# Substitutions in a nanobody designed against an SRPBCC family protein

Target, an SRPBCC family protein from Actinomycetota: MVVVIEIVRQAHVDAPVDDVWAKVSDAVRAPEWFAFAERVEVRAGDGLGQLRTQHGRWGGKPAEVDQEVIAFEPGRLLAWRHVEERLNGKPAPKFAASTEFRIELAQEDGGTSVTLRSLQEPAGRVKGWLMKAFGAKDVAKAMETSLARLSGEELGQ

Starting nanobody: QVQLQESGGGLVQAGGSLRLSCAASERTDSIKAMGWFRQAPGREREFLAQITTEDGIKYYAESVKDRTTISRDNAKNTVYLEMNNLNADDTGIYFCAASEIDYNVDEGAYDYWGQGTQVTVSS

Backbone model:
Amino acid sequence: MVVVIEIVRQAHVDAPVDDVWAKVSDAVRAPEWFAFAERVEVRAGDGLGQLRTQHGRWGGKPAEVDQEVIAFEPGRLLAWRHVEERLNGKPAPKFAASTEFRIELAQEDGGTSVTLRSLQEPAGRVKGWLMKAFGAKDVAKAMETSLARLSGEELGQ
Amino acid sequence: QVQLQESGGGLVQAGGSLRLSCAASERTDSIKAMGWFRQAPGREREFLAQITTEDGIKYYAESVKDRTTISRDNAKNTVYLEMNNLNADDTGIYFCAASEIDYNVDEGAYDYWGQGTQVTVSS
């Protein structure tokens, strides 16, 4: 049995969808709001198929995620898949065979609805009782922090 | 103690959608996850989806992930299952279940079960 784990957070941002898109679609600006990233290095391309490396921390240790943009729909959807994950410069433990991250935007009254979504497929075919998301609560909290920064609530001081 | 009541089953045409609801009789902090299973005739019961009650983390069987959504209304203590693009293989009894742990999707980890609701997909 193969199970997919989905982590979702959503918030309203008081800005036009095009302004939000300009910020969230720019990898270099990720550290301004995206709690997962201390830096994102663009290695090749732009838009669909862009290759990048996200630098951050997992449990206080340096973590790197090589990413490929797999969806790029201006004003609506940015998605990437994780190509490789490293912790302390070494391949990370393989709890997830694949991970996809999505930033979904929708225009709404007075601003933009922003949804952050993580989809994980655990590595191997683990039967039933050990189906845990790698760091799922940490991912959920980072999403909440990111949305707060994007909406300006955390940055208000 | 906790009783689960499914609703929304019935006859659906192939290519159509279903939306099932499951209401729990009472809120309890001991319930950490609610999920959906189904049992086709002559087959073992299979996991479809789970949602955790605290953080809303969702688990889906890969075989149905791209056409299935689980959701929860915290105020009503109700969990929902929506499934699109139904086919004959989706015919079966759909069960709501609840667990006092949230890291195990195996049916043996679930403490409470509804009686099930029949879904029949016709062509």

The site combines the target's N-terminal strand, roughly Met1 to Arg9, with a helix carrying Trp129, Lys132, Ala136 and Lys137. The nanobody's CDR2 and adjoining framework pair with the strand through backbone hydrogen bonds, while CDR3 lies near the start of the helix. Numbering is sequential along each chain.

All structures are models, and the binding effects are computed from them rather than measured.

## Glycine 56 to glutamate

This CDR2 substitution increases predicted affinity and becomes the current lead. Gly56 grazes the target's Glu6, whereas Glu56 brushes Arg9, where a negative charge may be welcome. That contact is too light to explain much. Elsewhere, the salt bridge to target Lys137 passes from binder Glu54 to Asp102, and binder Lys58 loses its side-chain contacts with Glu6.

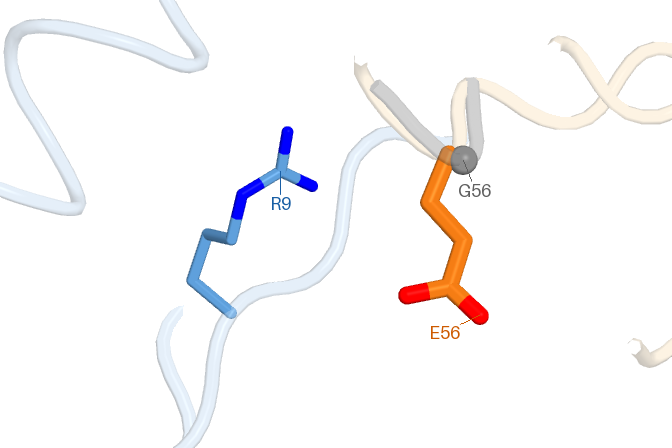
Glycine 56 to glutamate near Arg9, with the old side chain in gray, the new one in orange and target residues in blue. The close-ups each come from a single predicted structure, whose polar contacts are dashed; a bond that most other predictions lack is treated as absent in the text.

## Aspartate 55 to glutamate, tyrosine 59 to aspartate, aspartate 102 to glutamate

The design ranks far worse and cannot be placed reliably on the target. In the lead, CDR2's Asp55 hydrogen-bonds to the backbone of target Arg9, Tyr59 rests against Val3, Ile5 and Lys132, and CDR3's Asp102 pairs with Lys137. Longer acids could misalign the polar contacts, and a charge at 59 may suit the hydrophobic patch poorly, but these effects cannot be separated.

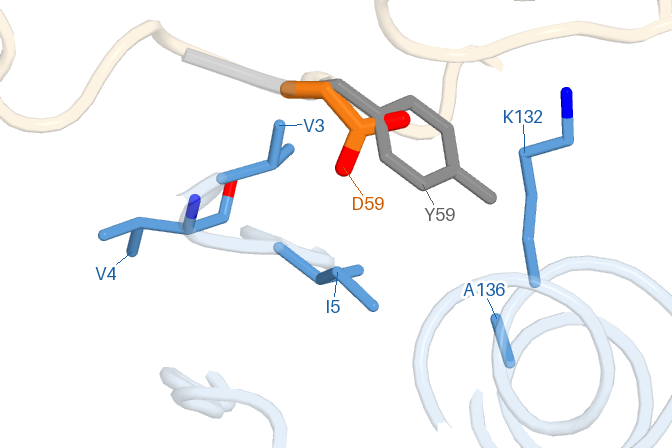
Tyrosine 59 to aspartate, overlaid on the earlier pose, near target Val3, Ile5 and Lys132.

## Valine 105 to tyrosine

Predicted binding is weaker with this CDR3 substitution. Valine only skims the target's Met1 and Val3, while tyrosine presses against both. The contacts don't explain the loss, but they show that more packing need not help.

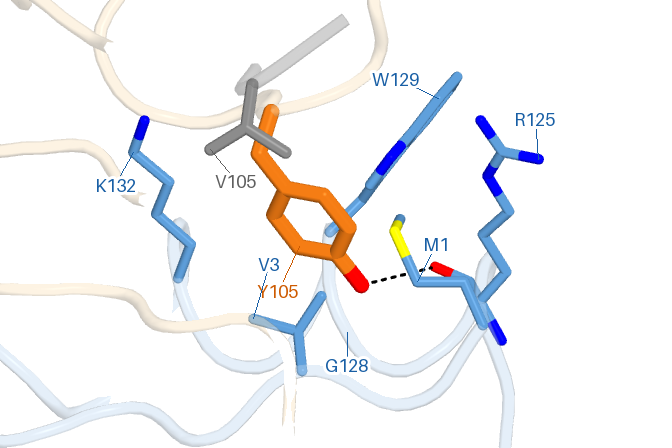
Valine 105 to tyrosine beside target Met1, Val3 and Trp129.

## Lysine 58 to valine, asparagine 104 to aspartate, valine 105 to proline

This combination underperforms in silico. In CDR2, Val58 keeps the backbone hydrogen bond to target Glu6. In CDR3, Pro105 sits against Met1 and Val3, but Asp104 gives up the asparagine's contact with Trp129, and Tyr103 leaves Lys132. Proline may reshape the loop, though it is not tested alone.

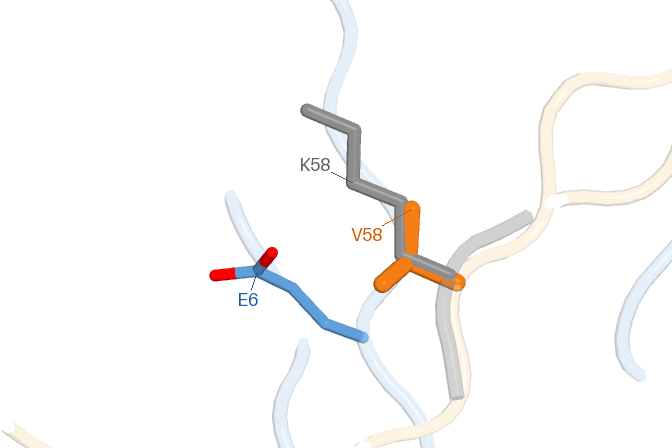
Lysine 58 to valine opposite target Glu6.

## Isoleucine 57 to leucine

Predicted affinity decreases sharply, and no dependable binding pose emerges. CDR2's Ile57 nestles between the target's strand and helix, against Ile7, Ala136 and Lys137. Leucine is similarly hydrophobic and equal in size, so shape probably matters here. Isoleucine's branch next to the backbone may both fit the groove and favor a strand conformation.

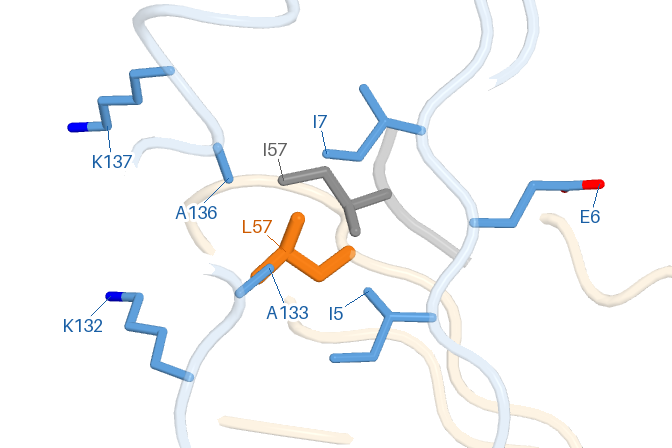
Isoleucine 57 to leucine among target Ile7, Ala136 and Lys137.

## Aspartate 55 to glutamate, lysine 58 to tyrosine, aspartate 106 to methionine

Together these rank far worse, leaving the binding mode uncertain. In the lead, Asp55 and Lys58 hydrogen-bond to the target strand, while CDR3's Asp106 only grazes Met1 and Trp129. Glu55 has now appeared in two poor designs, which hints that aspartate's shorter reach matters without proving it.

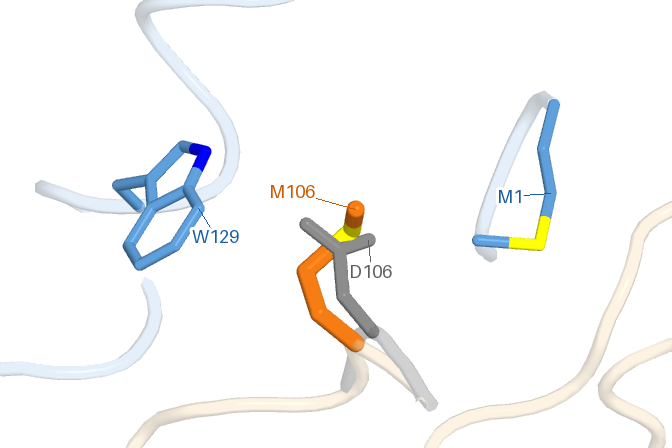
Aspartate 106 to methionine, overlaid on the earlier pose, near target Met1 and Trp129.

## Tyrosine 59 to alanine, tyrosine 103 to aspartate, aspartate 106 to tryptophan

Predicted binding is about the same, so the lead stays. Ala59 retains only faint contact with the target strand. Asp103 trades packing against Lys132 for a backbone hydrogen bond with Leu130, and Trp106 brushes Lys127 and Gly128. In the framework, Phe47 gains contact with target Val3, while Lys65 loses its salt bridge to Glu121. The gains may offset the losses, and Tyr59 is evidently replaceable in this setting.

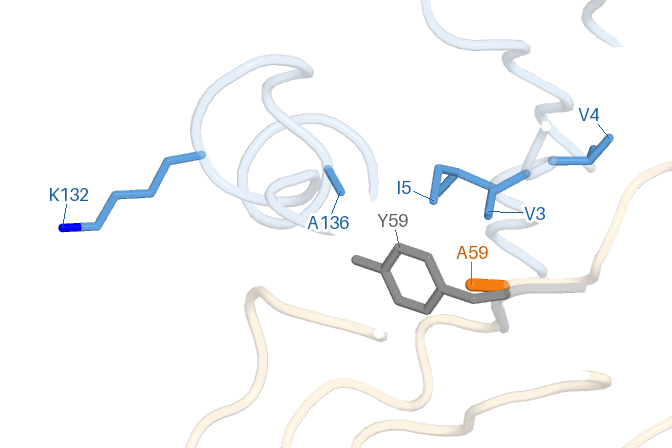
Tyrosine 59 to alanine facing target Val3, Val4 and Ile5.

## Aspartate 106 to glutamate

The ranking hardly moves, and the substitution is not kept. The longer side chain reaches target Gly128, touching it and hydrogen-bonding to its backbone, while binder Tyr59 gains a hydrogen bond to the backbone of Met131. Such bonds at the rim may do little more than replace bonds to water.

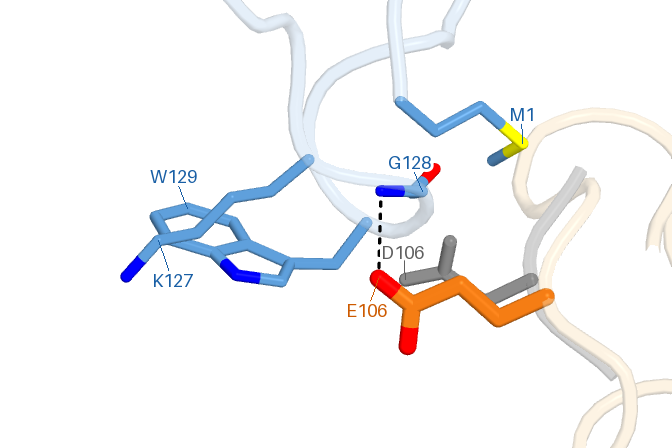
Aspartate 106 to glutamate near target Gly128 and Trp129.

## Glutamine 50 to aspartate, tyrosine 103 to aspartate, asparagine 104 to phenylalanine

Predicted affinity is essentially unchanged, and the lead stands. CDR2's position 50 makes no lasting contact either way. Asp103 only skims target Lys132 and Ala133, while Phe104 settles on Met1 and Val3 instead of Trp129. This stretch of CDR3 seems to accept quite different chemistry.

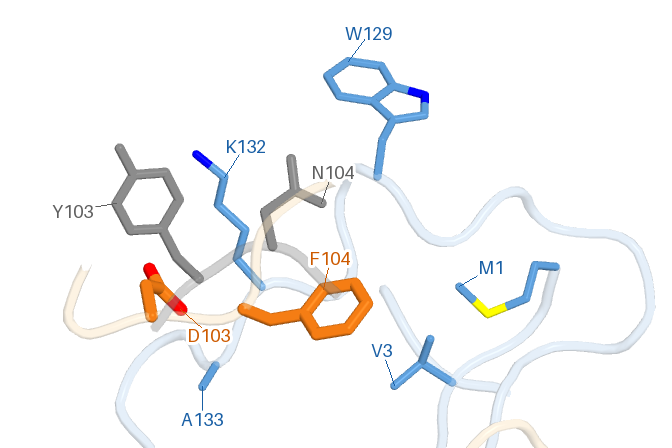
Tyrosine 103 to aspartate and asparagine 104 to phenylalanine, with target Met1, Val3, Trp129 and Lys132.

## Glutamate 56 to arginine, isoleucine 57 to arginine, aspartate 106 to asparagine

This design is expected to hurt binding badly, and its position on the target is unresolved. It removes Ile57 from the groove and puts positive charges near the target's Arg9 and Lys137. Repulsion and lost fit are both plausible causes, while Asp106 had little contact to lose.

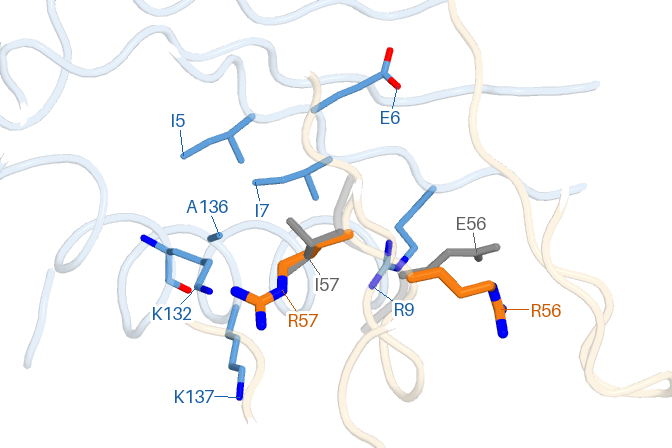
Glutamate 56 to arginine and isoleucine 57 to arginine, overlaid on the earlier pose, near target Ile7, Arg9 and Lys137.

## Lysine 58 to leucine, asparagine 104 to aspartate

The pair outperforms in silico, and both substitutions enter the current lead. Leu58 preserves the backbone hydrogen bond with target Glu6 and adds side-chain contact with it, while Asp104 lets go of Trp129. Since Asp104 also appears in the weaker design with Val58 and Pro105, leucine is a tempting explanation, though this design does not isolate it.

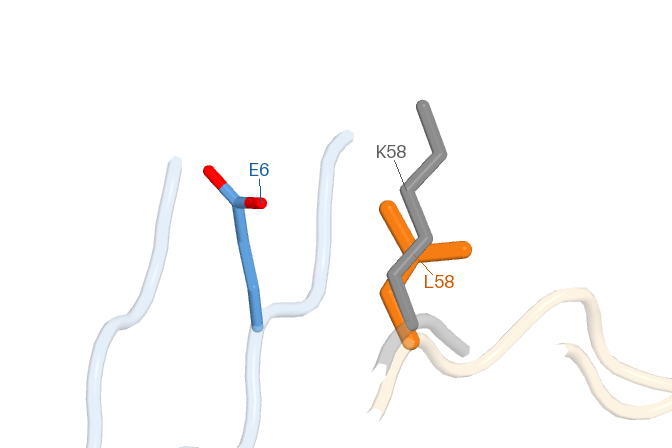
Lysine 58 to leucine beside target Glu6.

## Glutamate 56 to isoleucine, leucine 58 to methionine, aspartate 102 to serine

Predicted binding is much weaker, with no trustworthy pose. The design removes the acid near target Arg9, the acid paired with Lys137, and the leucine against Glu6. Losing negative charge opposite these basic residues could be costly, but the blame cannot be assigned.

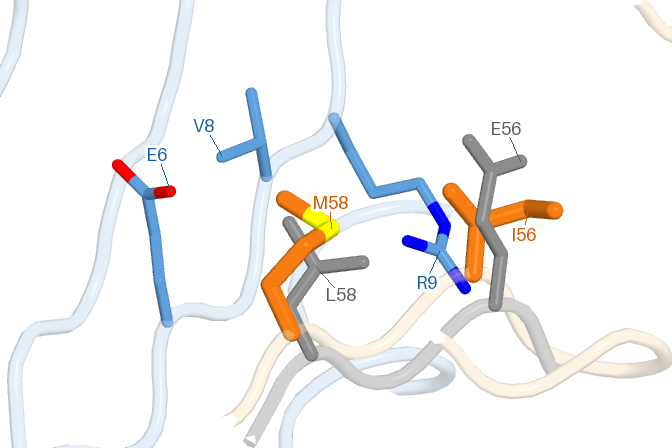
Glutamate 56 to isoleucine and leucine 58 to methionine along target Glu6, Val8 and Arg9.

## Threonine 53 to isoleucine, aspartate 106 to glycine, aspartate 111 to glutamine

This design ranks better and takes over as the current lead. Neither position 53 in CDR2 nor 106 and 111 in CDR3 touches the target consistently, before or after. Binder Asp102 shifts from its salt bridge with Lys137 to lie against Lys132. An indirect effect on loop shape is possible, but the contacts leave the gain unexplained.

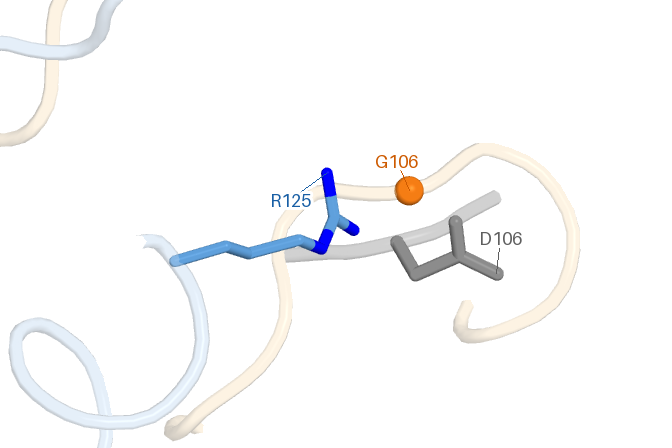
Aspartate 106 to glycine, shown with target Arg125.

## Isoleucine 57 to phenylalanine, tyrosine 59 to serine, valine 105 to glycine

Predicted affinity decreases steeply, and the models give no convincing complex. Phenylalanine may be too bulky for Ile57's place between target Ile7 and Ala136. Ser59 and Gly105 also remove hydrophobic surface near Val3. Given the leucine result, position 57 is the likeliest suspect.

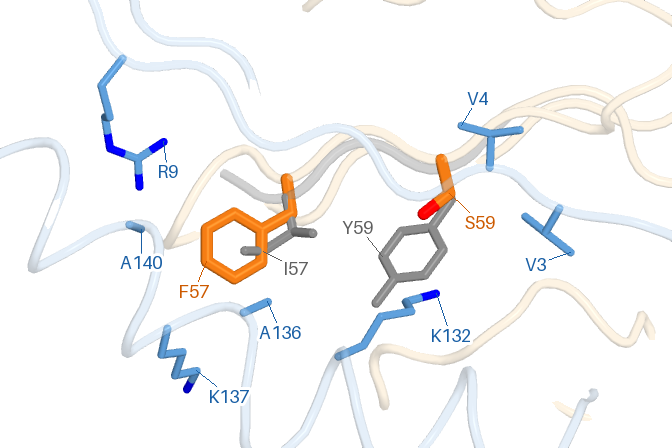
Isoleucine 57 to phenylalanine and tyrosine 59 to serine, with target Val3, Lys132 and Ala136.

## Glutamine 50 to asparagine, aspartate 55 to threonine, isoleucine 57 to aspartate

These CDR2 substitutions underperform heavily in silico, with no reliable placement. Gln50 only brushes target Lys132, so the other changes probably matter more. Thr55 cannot reproduce aspartate's salt bridge with Lys137, and Asp57 would put a charge against hydrophobic Ile7 and Ala136.

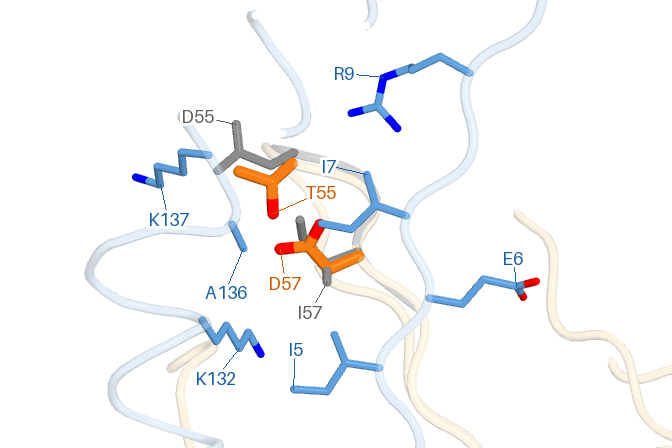
Aspartate 55 to threonine and isoleucine 57 to aspartate, overlaid on the earlier pose, near target Ile7, Arg9 and Lys137.

## Leucine 58 to lysine

Restoring the original residue weakens predicted binding, which isolates a benefit from leucine in this background. Both residues lie against target Glu6 and keep the backbone hydrogen bond. With Lys58, however, binder Lys65 switches its salt bridge from Glu6 to Glu121, and Phe47 gains contact with Val3. Leucine may leave Glu6 more available to Lys65, although that is only an inference.

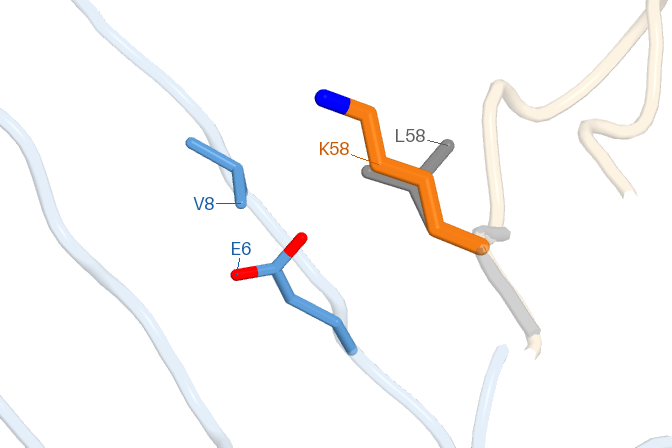
Leucine 58 to lysine near target Glu6 and Val8.

## Tyrosine 59 to leucine, aspartate 102 to phenylalanine

The design ranks worse and is set aside. Leu59 only grazes target Val4 and Ile5, losing the tyrosine's broader contact. Phe102 gives up the hydrogen bond and packing with Lys132 and merely brushes Gly128. Binder Phe47 gains contact with Val3, apparently too little to compensate. Because alanine at 59 is tolerated in another combination, the loss of Asp102 may be important.

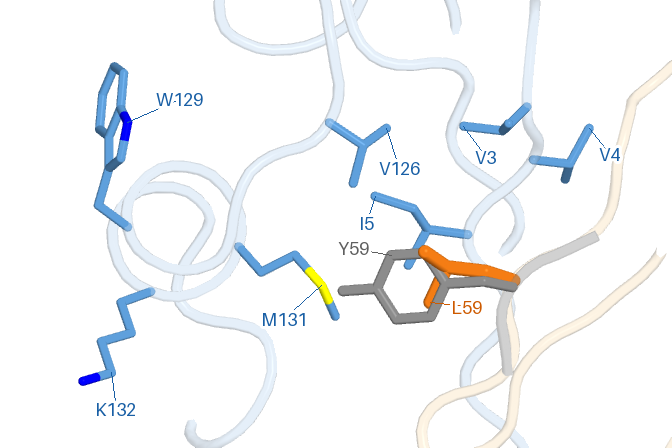
Tyrosine 59 to leucine near target Val3, Val4, Ile5 and Lys132.

## The resulting design

The best design overall is the lead carrying Ile53, Glu56, Leu58, Asp104, Gly106 and Gln111. It ranks far better than the starting nanobody, and its interface is predicted with confidence.

Final nanobody: QVQLQESGGGLVQAGGSLRLSCAASERTDSIKAMGWFRQAPGREREFLAQITIEDEILYYAESVKDRTTISRDNAKNTVYLEMNNLNADDTGIYFCAASEIDYDVGEGAYQYWGQGTQVTVSS

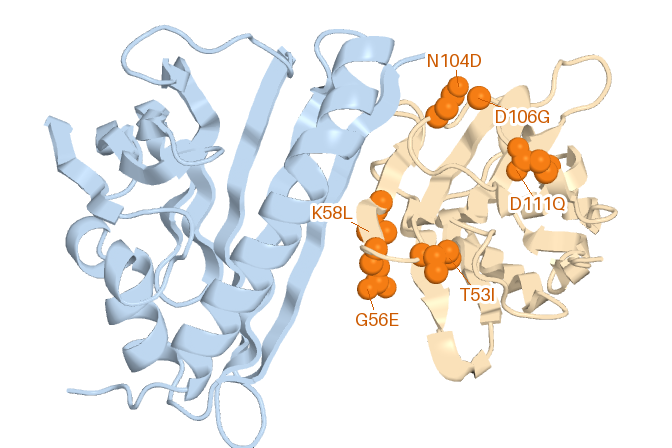
The final complex, with the target in pale blue, the binder in pale orange and side chains that differ from the start as orange spheres.

## What this target wants from a binder

The predictions favor backbone pairing along the target's N-terminal strand, with binder positions 58, 60 and 62 bonded to Glu6, Val4 and Val2. Leucine is preferred to lysine at 58, and framework Lys65 supplies a positive partner for Glu6. Isoleucine at 57 fits against Ile7 and Ala136. Tyr59 covers Val3, Ile5 and Lys132, though it appears less critical.

Acidic side chains at binder positions 54 to 56 suit the target's Arg9 and Lys137, and Asp102 engages Lys132. Positions 103, 104 and 106 look more permissive, and extra contacts there bring no clear predicted gain.

The models argue most strongly against replacing Ile57, even with leucine, and they also disfavor tyrosine at 105. Changing Asp55, Glu56 or Asp102 looks risky too, but that evidence comes only from combined substitutions.